The target is a metal-binding protein from Streptosporangiaceae: MSVVTTYAVEGMTCGGCANRVRSALTTGIPGVDVIEVDPKAGRVQLSSAAPVSEEAVQAAVEKSGYRFAGILS

We start from this antibody Fv, its heavy chain (HC) and light chain (LC) each numbered sequentially: VH: EVQLVESGGGLVKPGGSLRLSCAASGFTFSDYTMHWVRQAPGKGLEWVSSISWNGRYTYYADSVKGRFTISRDNSGNSLFLQMNSLRVEDTAVYYCARPVPYGGYTYGDGGLDNWGQGTLVTVSS VL: QSVLTQTPSASGTPGQRVTISCSGSRSNIGDDDVYWFQQFPGAAPQLLIYRNNNRPSGVPARFSGSKSDTSASLAISGLRSEDEAHYYCAAIDLSRDAYVFGGGTKVTVL

Here is the predicted structure of the unmutated complex.
Amino acid sequence: MSVVTTYAVEGMTCGGCANRVRSALTTGIPGVDVIEVDPKAGRVQLSSAAPVSEEAVQAAVEKSGYRFAGILS
Amino acid sequence: EVQLVESGGGLVKPGGSLRLSCAASGFTFSDYTMHWVRQAPGKGLEWVSSISWNGRYTYYADSVKGRFTISRDNSGNSLFLQMNSLRVEDTAVYYCARPVPYGGYTYGDGGLDNWGQGTLVTVSS
Amino acid sequence: QSVLTQTPSASGTPGQRVTISCSGSRSNIGDDDVYWFQQFPGAAPQLLIYRNNNRPSGVPARFSGSKSDTSASLAISGLRSEDEAHYYCAAIDLSRDAYVFGGGTKVTVL
Repeated sequence: MSVVTTYAVEGMTCGGCANRVRSALTTGIPGVDVIEVDPKAGRVQLSSAAPVSEEAVQAAVEKSGYRFAGILS
Repeated sequence: EVQLVESGGGLVKPGGSLRLSCAASGFTFSDYTMHWVRQAPGKGLEWVSSISWNGRYTYYADSVKGRFTISRDNSGNSLFLQMNSLRVEDTAVYYCARPVPYGGYTYGDGGLDNWGQGTLVTVSS
Repeated sequence: QSVLTQTPSASGTPGQRVTISCSGSRSNIGDDDVYWFQQFPGAAPQLLIYRNNNRPSGVPARFSGSKSDTSASLAISGLRSEDEAHYYCAAIDLSRDAYVFGGGTKVTVL
């Protein structure tokens, strides 16, 4: 059983942005799978076996250089 | 008009310290990741350090890790580079640079569209 | 030694097409975007191309960028004497958490 959560992320303007965000999330949060990074929609979708703290996601996103704008679903 | 003005360069002996400043105007400084890039006389460009918009994340070239510290004062629109344990190979013009804006956010973009005029640091005995 | 490898020089006569290459790796050019800078003697660098192939306002259409796999190219069509400068490629390197430059290419107009 996995938890799927979608987050709002601002400032992703390029193709490299998706790879940078994906790298920061997988490195910074053990056990997450990045299902999708959609720069134009400003969305990031994660899957994990257990709930991931919003703070951990925010830290990874901000470390990659983008602004965390909360949970969408 | 976007302006970046570096200051604090000068002549210093090996082992010495300098603090560089970059005064920013014409844009919302606190929205931008900022960068220091240097260029030794007659040589190419070398990235030195970057700091996130909120100041929480810093990055350093291997050649300066442990000796240089980047910081920012968002209320004073200023970027800083504290340089300790200076070496002859740190001799360069130091530029501060701002990334290309995107919807008011430019956190991850590597297109440095505004540069200061640079400040010269000379490390010599 | 720069992380990105550029040819050190290129030359052409006015009106010719000049191409500058930039070679990197998966962790930089492969997985992230390429940027190009132009630098005239005694001046700060200026952004010429961002995110592989976009021109900032004021950059003439004769400058174009492209990338394939882990390599990138800057082309100058219709070479002019004012194009004589140093040109640098750059990218973010995801494995190093670093911004990296090529060694630069001096373009000479004959």

Every structure and binding outcome here is a computational prediction, and none has been measured.

## Variant 1

We change HC tyrosine 57 to phenylalanine, HC tyrosine 102 to tryptophan and LC aspartate 32 to threonine. Residues without a chain label belong to the target. HC Tyr57 hydrogen-bonds to the Ala59 backbone, HC Tyr102 rests against Thr13, and LC Asp32 forms a salt bridge with Arg20.

This variant is predicted to bind about as well as the start, which remains our working design. The hydrogen bond and salt bridge give way to packing, and the tryptophan also reaches Met12, perhaps compensating.

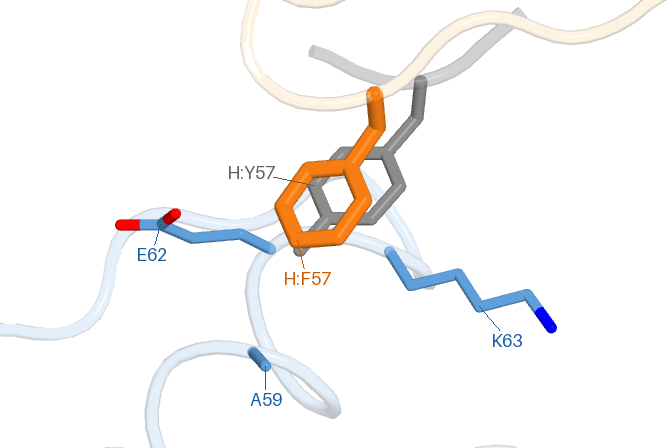
HC tyrosine 57 (gray) to phenylalanine (orange), with the target's Ala59, Glu62 and Lys63 in blue. Dashes in these pictures mark polar contacts in a single prediction; the discussion ignores those that don't recur across predictions.

## Variant 2

Here we take HC tryptophan 53 to serine, HC tyrosine 105 to arginine, HC glycine 110 to proline and LC leucine 94 to tyrosine. Both original aromatics touch Arg67, the leucine touches Asn19 and Arg20, and the glycine has no steady partner.

With these substitutions, predicted binding is impaired, and no reliable pose emerges. Removing aromatic surface while adding positive charge near Arg67 may be responsible.

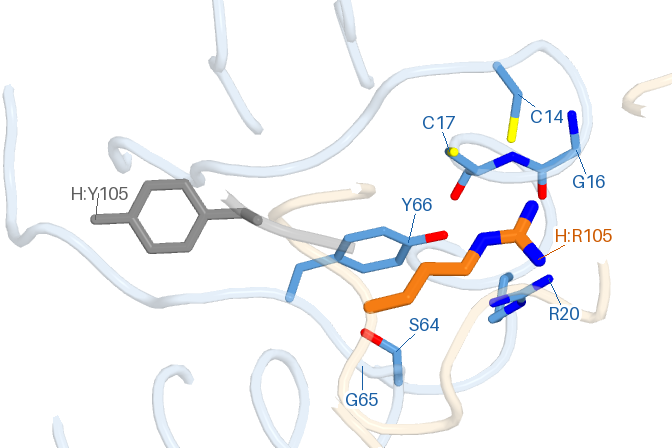
HC tyrosine 105 to arginine, overlaid on the earlier pose near Cys17, Arg20 and Tyr66.

## Variant 3

Now consider HC tyrosine 59 to methionine and LC arginine 51 to threonine. The tyrosine hydrogen-bonds to the Lys63 backbone, and the arginine lies against Cys14.

Predicted affinity improves, and this becomes the working design. The threonine still meets Cys14, the methionine has no steady contact, and HC Tyr57 gains packing against Ala59. Possibly a small neutral residue suits Cys14 better than a long charged one.

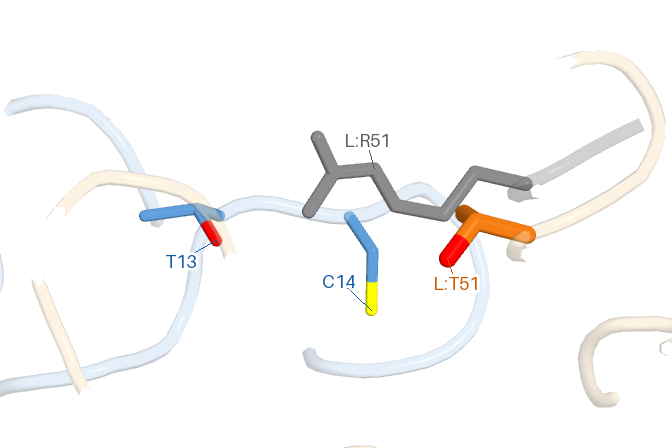
LC arginine 51 to threonine, beside Thr13 and Cys14.

## Variant 4

Next come HC serine 52 to arginine, HC tyrosine 105 to asparagine and LC tyrosine 35 to lysine. The serine has no steady partner, HC Tyr105 covers Glu10 and Gly11, and LC Tyr35 hydrogen-bonds to Arg20.

The variant is a better predicted binder than the working design, so all three carry forward. The arginine reaches Gly65 and hydrogen-bonds to the Lys63 backbone, while the asparagine bonds to the Gly11 backbone. These gains may outweigh some lost HC loop contacts and the lysine's positive charge near Arg20.

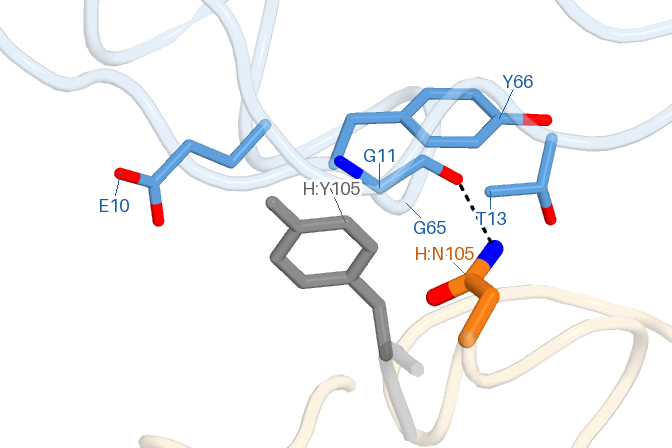
HC tyrosine 105 to asparagine, with Glu10, Gly11 and Thr13.

## Variant 5

We change HC arginine 52 to asparagine and HC glycine 108 to leucine. The arginine holds the Lys63 backbone, and the glycine bonds backbone to backbone with Gly65.

Carrying this pair, the antibody is expected to bind less well. The pose shifts, the asparagine only grazes Glu62, and the leucine leans on Arg20 and Gly65. Packing seems a poor replacement for those backbone hydrogen bonds.

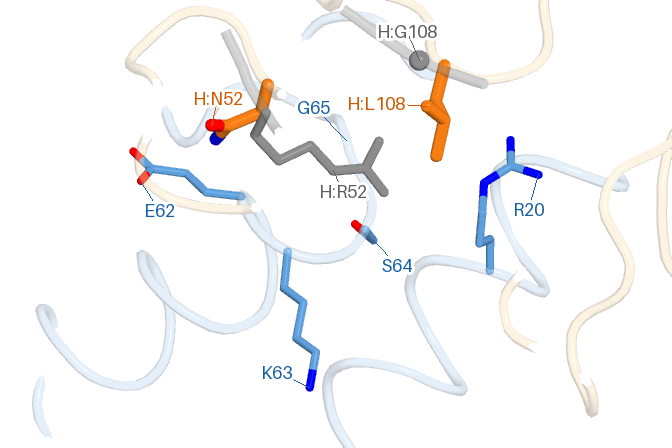
HC arginine 52 to asparagine and HC glycine 108 to leucine, with Arg20, Lys63 and Gly65.

## Variant 6

This variant takes HC asparagine 54 to histidine, HC tyrosine 102 to threonine, HC tyrosine 107 to glutamate and LC aspartate 33 to tryptophan. In order, the originals bond to Glu62, bond to Thr13, rest against Arg67 and brush Cys14 through Gly16.

Computed affinity falls sharply, with no dependable pose. Tryptophan may be too bulky beside that glycine-rich stretch, though any of the four could contribute.

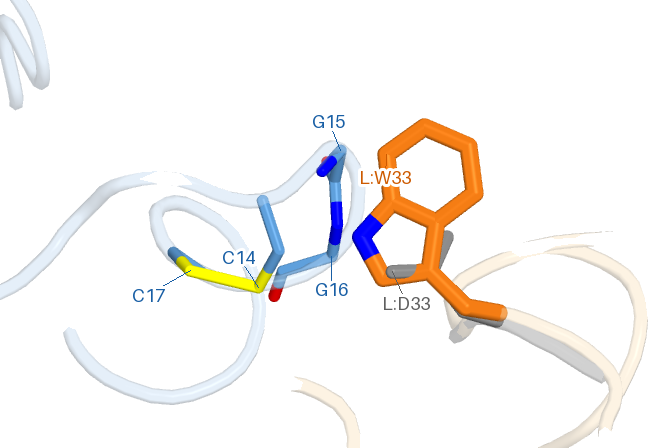
LC aspartate 33 to tryptophan, overlaid on the earlier pose beside Cys14 through Cys17.

## Variant 7

Take HC arginine 52 to asparagine, HC tyrosine 57 to arginine and HC aspartate 109 to glutamine. HC Arg52 bonds to Lys63, the tyrosine lies across Ala59, Glu62 and Lys63, and the aspartate's backbone bonds to Arg20.

We get a far worse predicted binder, which cannot be placed with confidence. Losing both HC Arg52 and the ring probably loosens the hold on the helix carrying Lys63.

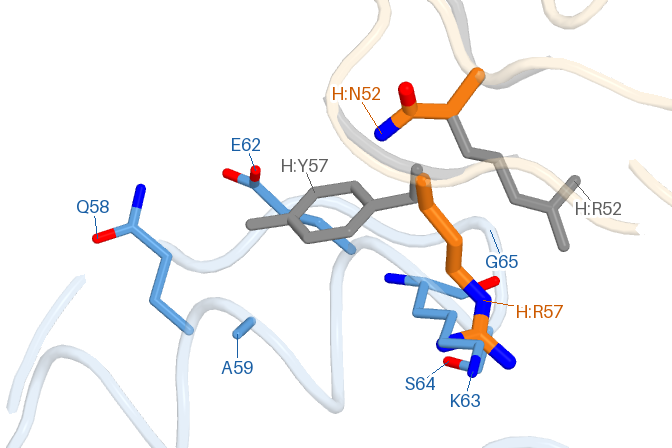
HC tyrosine 57 to arginine and HC arginine 52 to asparagine, overlaid on the earlier pose near Glu62 and Lys63.

## Variant 8

At the margins, we change HC arginine 56 to alanine and HC glycine 103 to serine. The arginine only brushes Gln58 and Glu62, and the glycine grazes Thr13.

With this pair, modelled binding weakens. The alanine has no steady contact, the serine adds none, and HC Asn54 loses its hydrogen bond to Glu62. The cost may be indirect, as these faint contacts explain little.

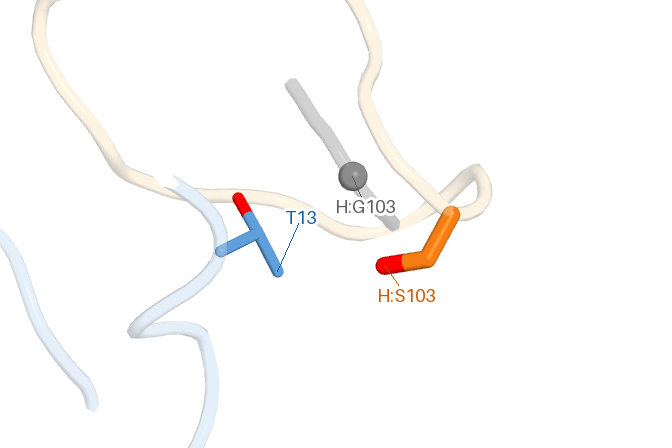
HC glycine 103 to serine near Thr13, with the earlier binder overlaid on the new pose.

## Variant 9

Now we have HC tryptophan 53 to tyrosine, HC asparagine 54 to threonine and LC leucine 94 to tyrosine. The tryptophan covers Glu62, Gly65 and Tyr66, the asparagine bonds to Glu62, and the leucine meets Asn19 and Arg20.

Predicted affinity drops below the working design's. Yet the new residues hydrogen-bond to the Tyr66 backbone, Glu62 and Arg20, respectively. The lost packing, and LC Asp31's lost bond to Asn19, may matter more.

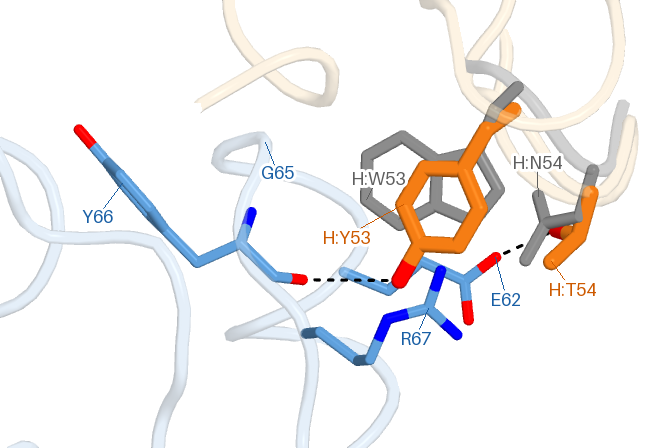
HC tryptophan 53 to tyrosine and HC asparagine 54 to threonine, with Glu62, Tyr66 and Arg67.

## Variant 10

Here the substitutions are HC tryptophan 53 to methionine and LC aspartate 33 to glutamine. The tryptophan spans Glu62, Gly65 and Tyr66, while the aspartate skims Cys14 through Gly16.

The variant is predicted to be a much poorer binder, and its pose is uncertain. Flexible methionine may not replace a broad, flat ring, but the glutamine could also be costly.

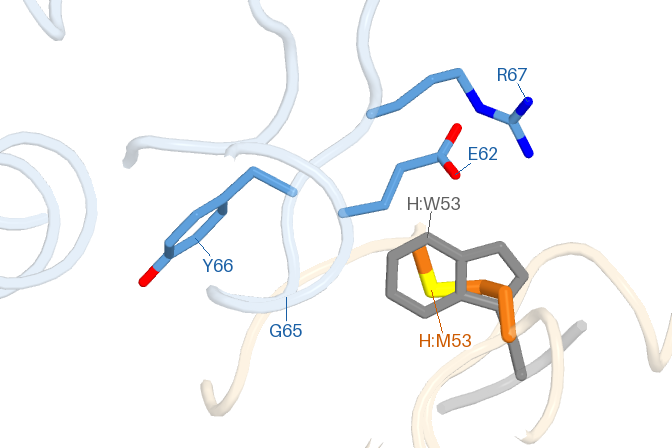
HC tryptophan 53 to methionine, with Glu62, Gly65 and Tyr66.

## Variant 11

We combine HC tryptophan 53 to phenylalanine, HC glycine 103 to threonine, HC glycine 108 to alanine and LC aspartate 31 to serine. The tryptophan covers that same patch, HC Gly103 grazes Thr13, and the other two bond through their backbones to Gly65 and Asn19.

Together they impair predicted binding. The serine keeps the Asn19 bond, but the alanine loses the Gly65 bond, and the smaller ring meets Glu62 and Arg67. LC Asp97 also loses its salt bridge to Lys63. A poorer fit around Gly65 is a plausible cause.

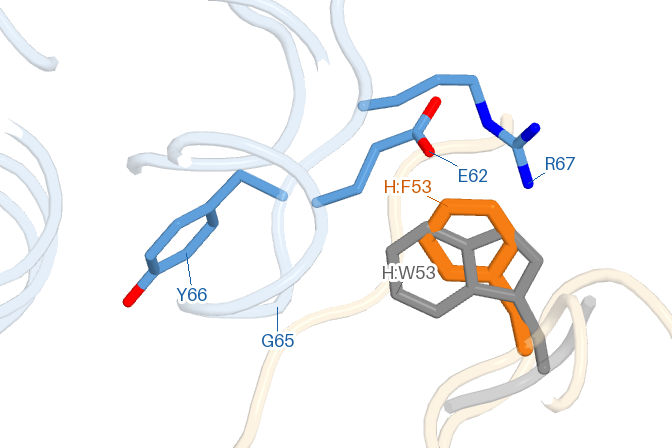
HC tryptophan 53 to phenylalanine, with Glu62, Gly65, Tyr66 and Arg67.

## Variant 12

Consider HC tyrosine 102 to tryptophan, LC aspartate 32 to histidine and LC aspartate 33 to glutamine. The tyrosine contacts Thr13 and Cys14, LC Asp32 pairs with Arg20, and LC Asp33 skims Cys14 through Gly16.

Expected affinity is greatly diminished, and no trustworthy pose appears. Variant 1 tolerates this tryptophan and a neutral LC residue 32, so suspicion falls on the histidine or the loss of LC Asp33.

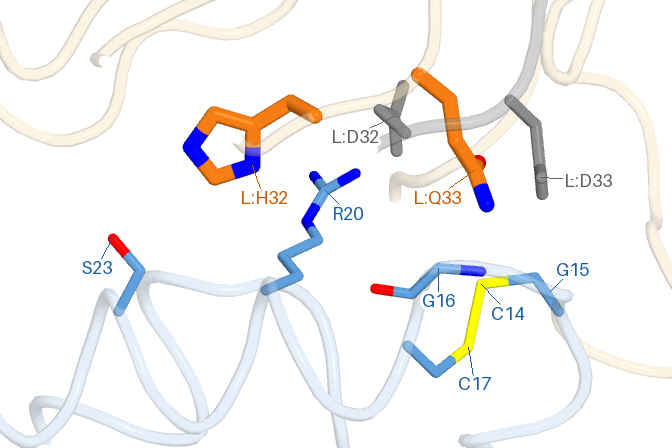
LC aspartate 33 to glutamine and LC aspartate 32 to histidine, with Gly15, Gly16 and Arg20.

## Variant 13

These substitutions all preserve charge: HC arginine 52 to lysine, HC glycine 103 to alanine, LC aspartate 31 to glutamate and LC aspartate 32 to glutamate. The originals meet Lys63, Thr13 (faintly), Asn19 and Arg20, respectively.

The result is a far weaker predicted binder, without a convincing pose. That suggests side-chain length and shape matter as well as charge.

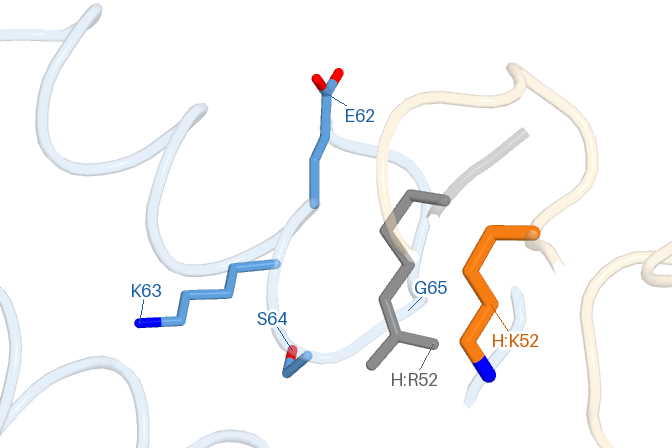
HC arginine 52 to lysine, beside Glu62 through Gly65.

## Variant 14

We change HC aspartate 31 to serine, HC asparagine 105 to threonine, HC glycine 110 to alanine and LC threonine 51 to isoleucine. The aspartate grazes Arg67, the asparagine bonds to the Gly11 backbone, and the others currently lack steady contacts.

With these four, predicted binding improves greatly, giving a new working design. HC Thr105 nestles against Gly11 and Thr13, and LC Ile51 reaches Cys14. HC Met59 now meets Lys63 and HC Tyr107 meets Gly11, although HC Asn54 loses its Glu62 bond. Better packing probably helps, but we cannot credit any single substitution.

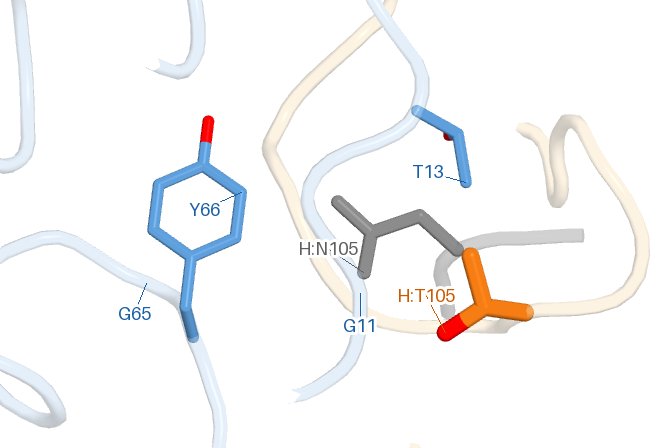
HC asparagine 105 to threonine, with Gly11 and Thr13.

## Variant 15

Next are HC arginine 56 to isoleucine, HC tyrosine 57 to lysine, LC lysine 35 to tryptophan and LC isoleucine 92 to threonine. The arginine brushes Gln58, the tyrosine covers Ala59, Glu62 and Lys63, and both LC residues sit near Arg20.

Modelled affinity drops steeply, leaving the pose unresolved. As in variant 7, a positive charge replaces the ring beside Lys63, which may outweigh any relief of repulsion at Arg20.

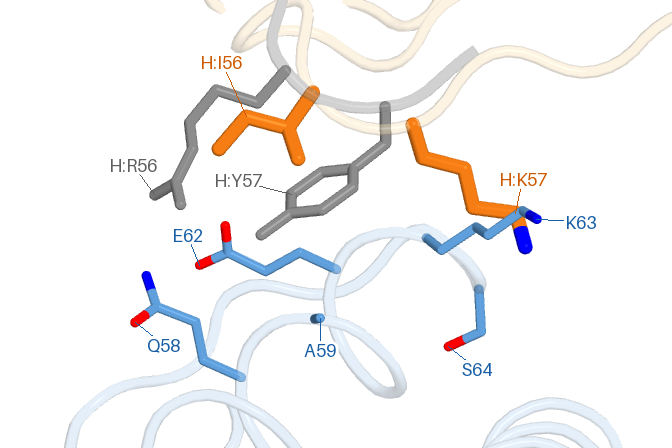
HC tyrosine 57 to lysine and HC arginine 56 to isoleucine, overlaid on the earlier pose near Gln58, Glu62 and Lys63.

## Variant 16

Now take HC tyrosine 102 to leucine, HC aspartate 109 to tryptophan and LC isoleucine 51 to histidine. The first two bond through their backbones to Thr13 and Arg20, and the isoleucine touches Cys14.

This variant is predicted to bind far worse than the working design. The pose shifts and both backbone bonds disappear, although the tryptophan bonds to the Ser64 backbone and the histidine to Thr13. The added bulk may push the HC loop out of place.

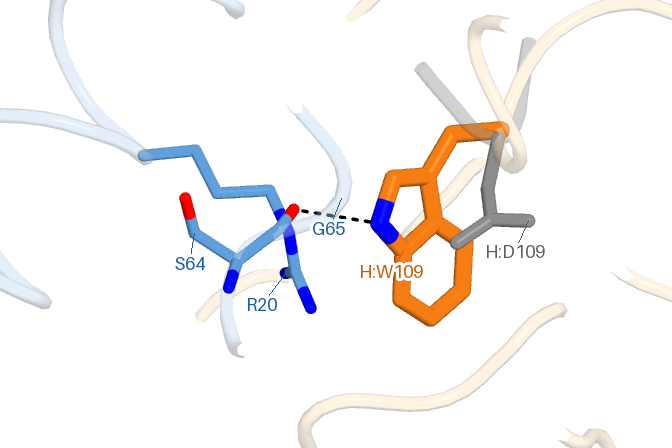
HC aspartate 109 to tryptophan, with Arg20, Ser64 and Gly65.

## Variant 17

Here we have HC arginine 52 to threonine, LC aspartate 31 to glycine and LC aspartate 97 to tyrosine. The arginine bonds to the Glu62 and Lys63 backbones, LC Asp31 bonds to Asn19, and LC Asp97 pairs with Lys63.

Carrying these, the antibody is severely impaired in predicted binding. The tyrosine reaches Ala24 and Lys63, but the threonine and glycine make only glancing contact. Losing polar anchors on both target helices is the likely cost.

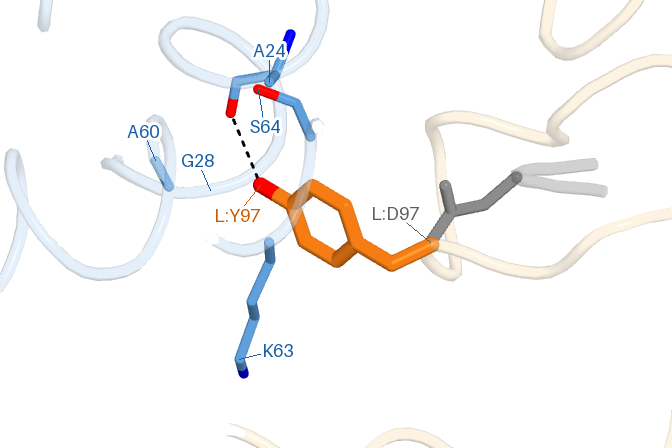
LC aspartate 97 to tyrosine, with Ala24 and Lys63.

## Variant 18

We change HC arginine 56 to lysine, HC tyrosine 107 to phenylalanine, LC aspartate 32 to proline and LC isoleucine 92 to phenylalanine. The arginine grazes Gln58, the tyrosine touches Gly11 and Arg67, and the aspartate pairs with Arg20, which the isoleucine brushes.

Computed affinity is much reduced. HC Phe107 keeps only Arg67, and the proline lies against Gly15 and Gly16. Arg20 meets LC Phe92 but loses its salt bridge and its bond to HC Asp109, plausibly an unfavorable trade for a charged group.

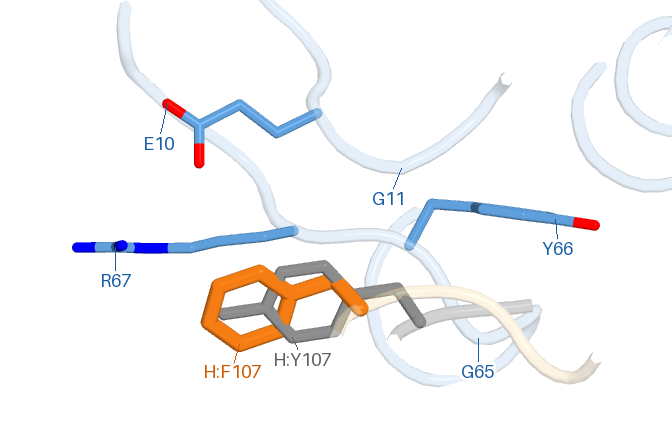
HC tyrosine 107 to phenylalanine, with Gly11 and Arg67.

## What this target wants

The best design overall is variant 14, which also inherits substitutions from variants 3 and 4: VH: EVQLVESGGGLVKPGGSLRLSCAASGFTFSSYTMHWVRQAPGKGLEWVSSIRWNGRYTMYADSVKGRFTISRDNSGNSLFLQMNSLRVEDTAVYYCARPVPYGGTTYGDAGLDNWGQGTLVTVSS VL: QSVLTQTPSASGTPGQRVTISCSGSRSNIGDDDVKWFQQFPGAAPQLLIYINNNRPSGVPARFSGSKSDTSASLAISGLRSEDEAHYYCAAIDLSRDAYVFGGGTKVTVL

It is predicted to bind far better than the start, with moderate confidence in the modelled interface.

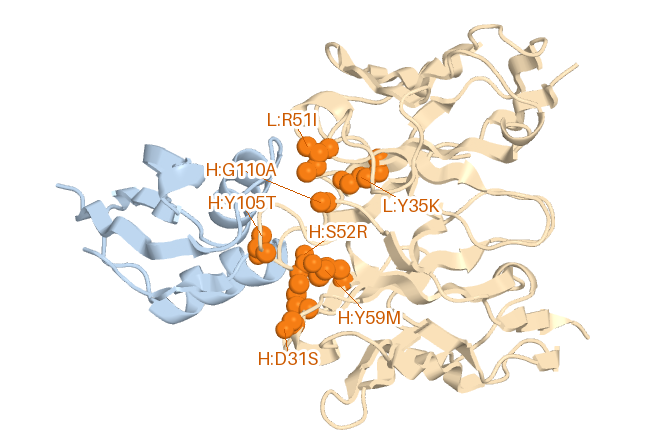
The final complex, target pale blue and binder pale orange, with side chains that differ from the start as orange spheres.

Because the substitutions come in groups, our lessons about single positions are inferences. Along the target's Ala59 to Tyr66, the predictions favor arginine at HC 52 to reach the backbone, tryptophan at HC 53, an aromatic ring at HC 57, and aspartate at LC 97 opposite Lys63. Around Gly11 to Cys14, they favor compact packing from HC Thr105 and LC Ile51, alongside aromatics at HC 102 and 107.

They also favor HC Gly108 and HC Asp109, whose backbones bond to Gly65 and Arg20. Facing Gly15 to Arg20, they prefer short aspartates at LC 31 to 33 and leucine at LC 94, although one variant tolerates threonine at LC 32.

The predictions argue against positive charge at HC 57, smaller side chains at HC 52 or 53, and extra bulk at HC 108, HC 109 or LC 33.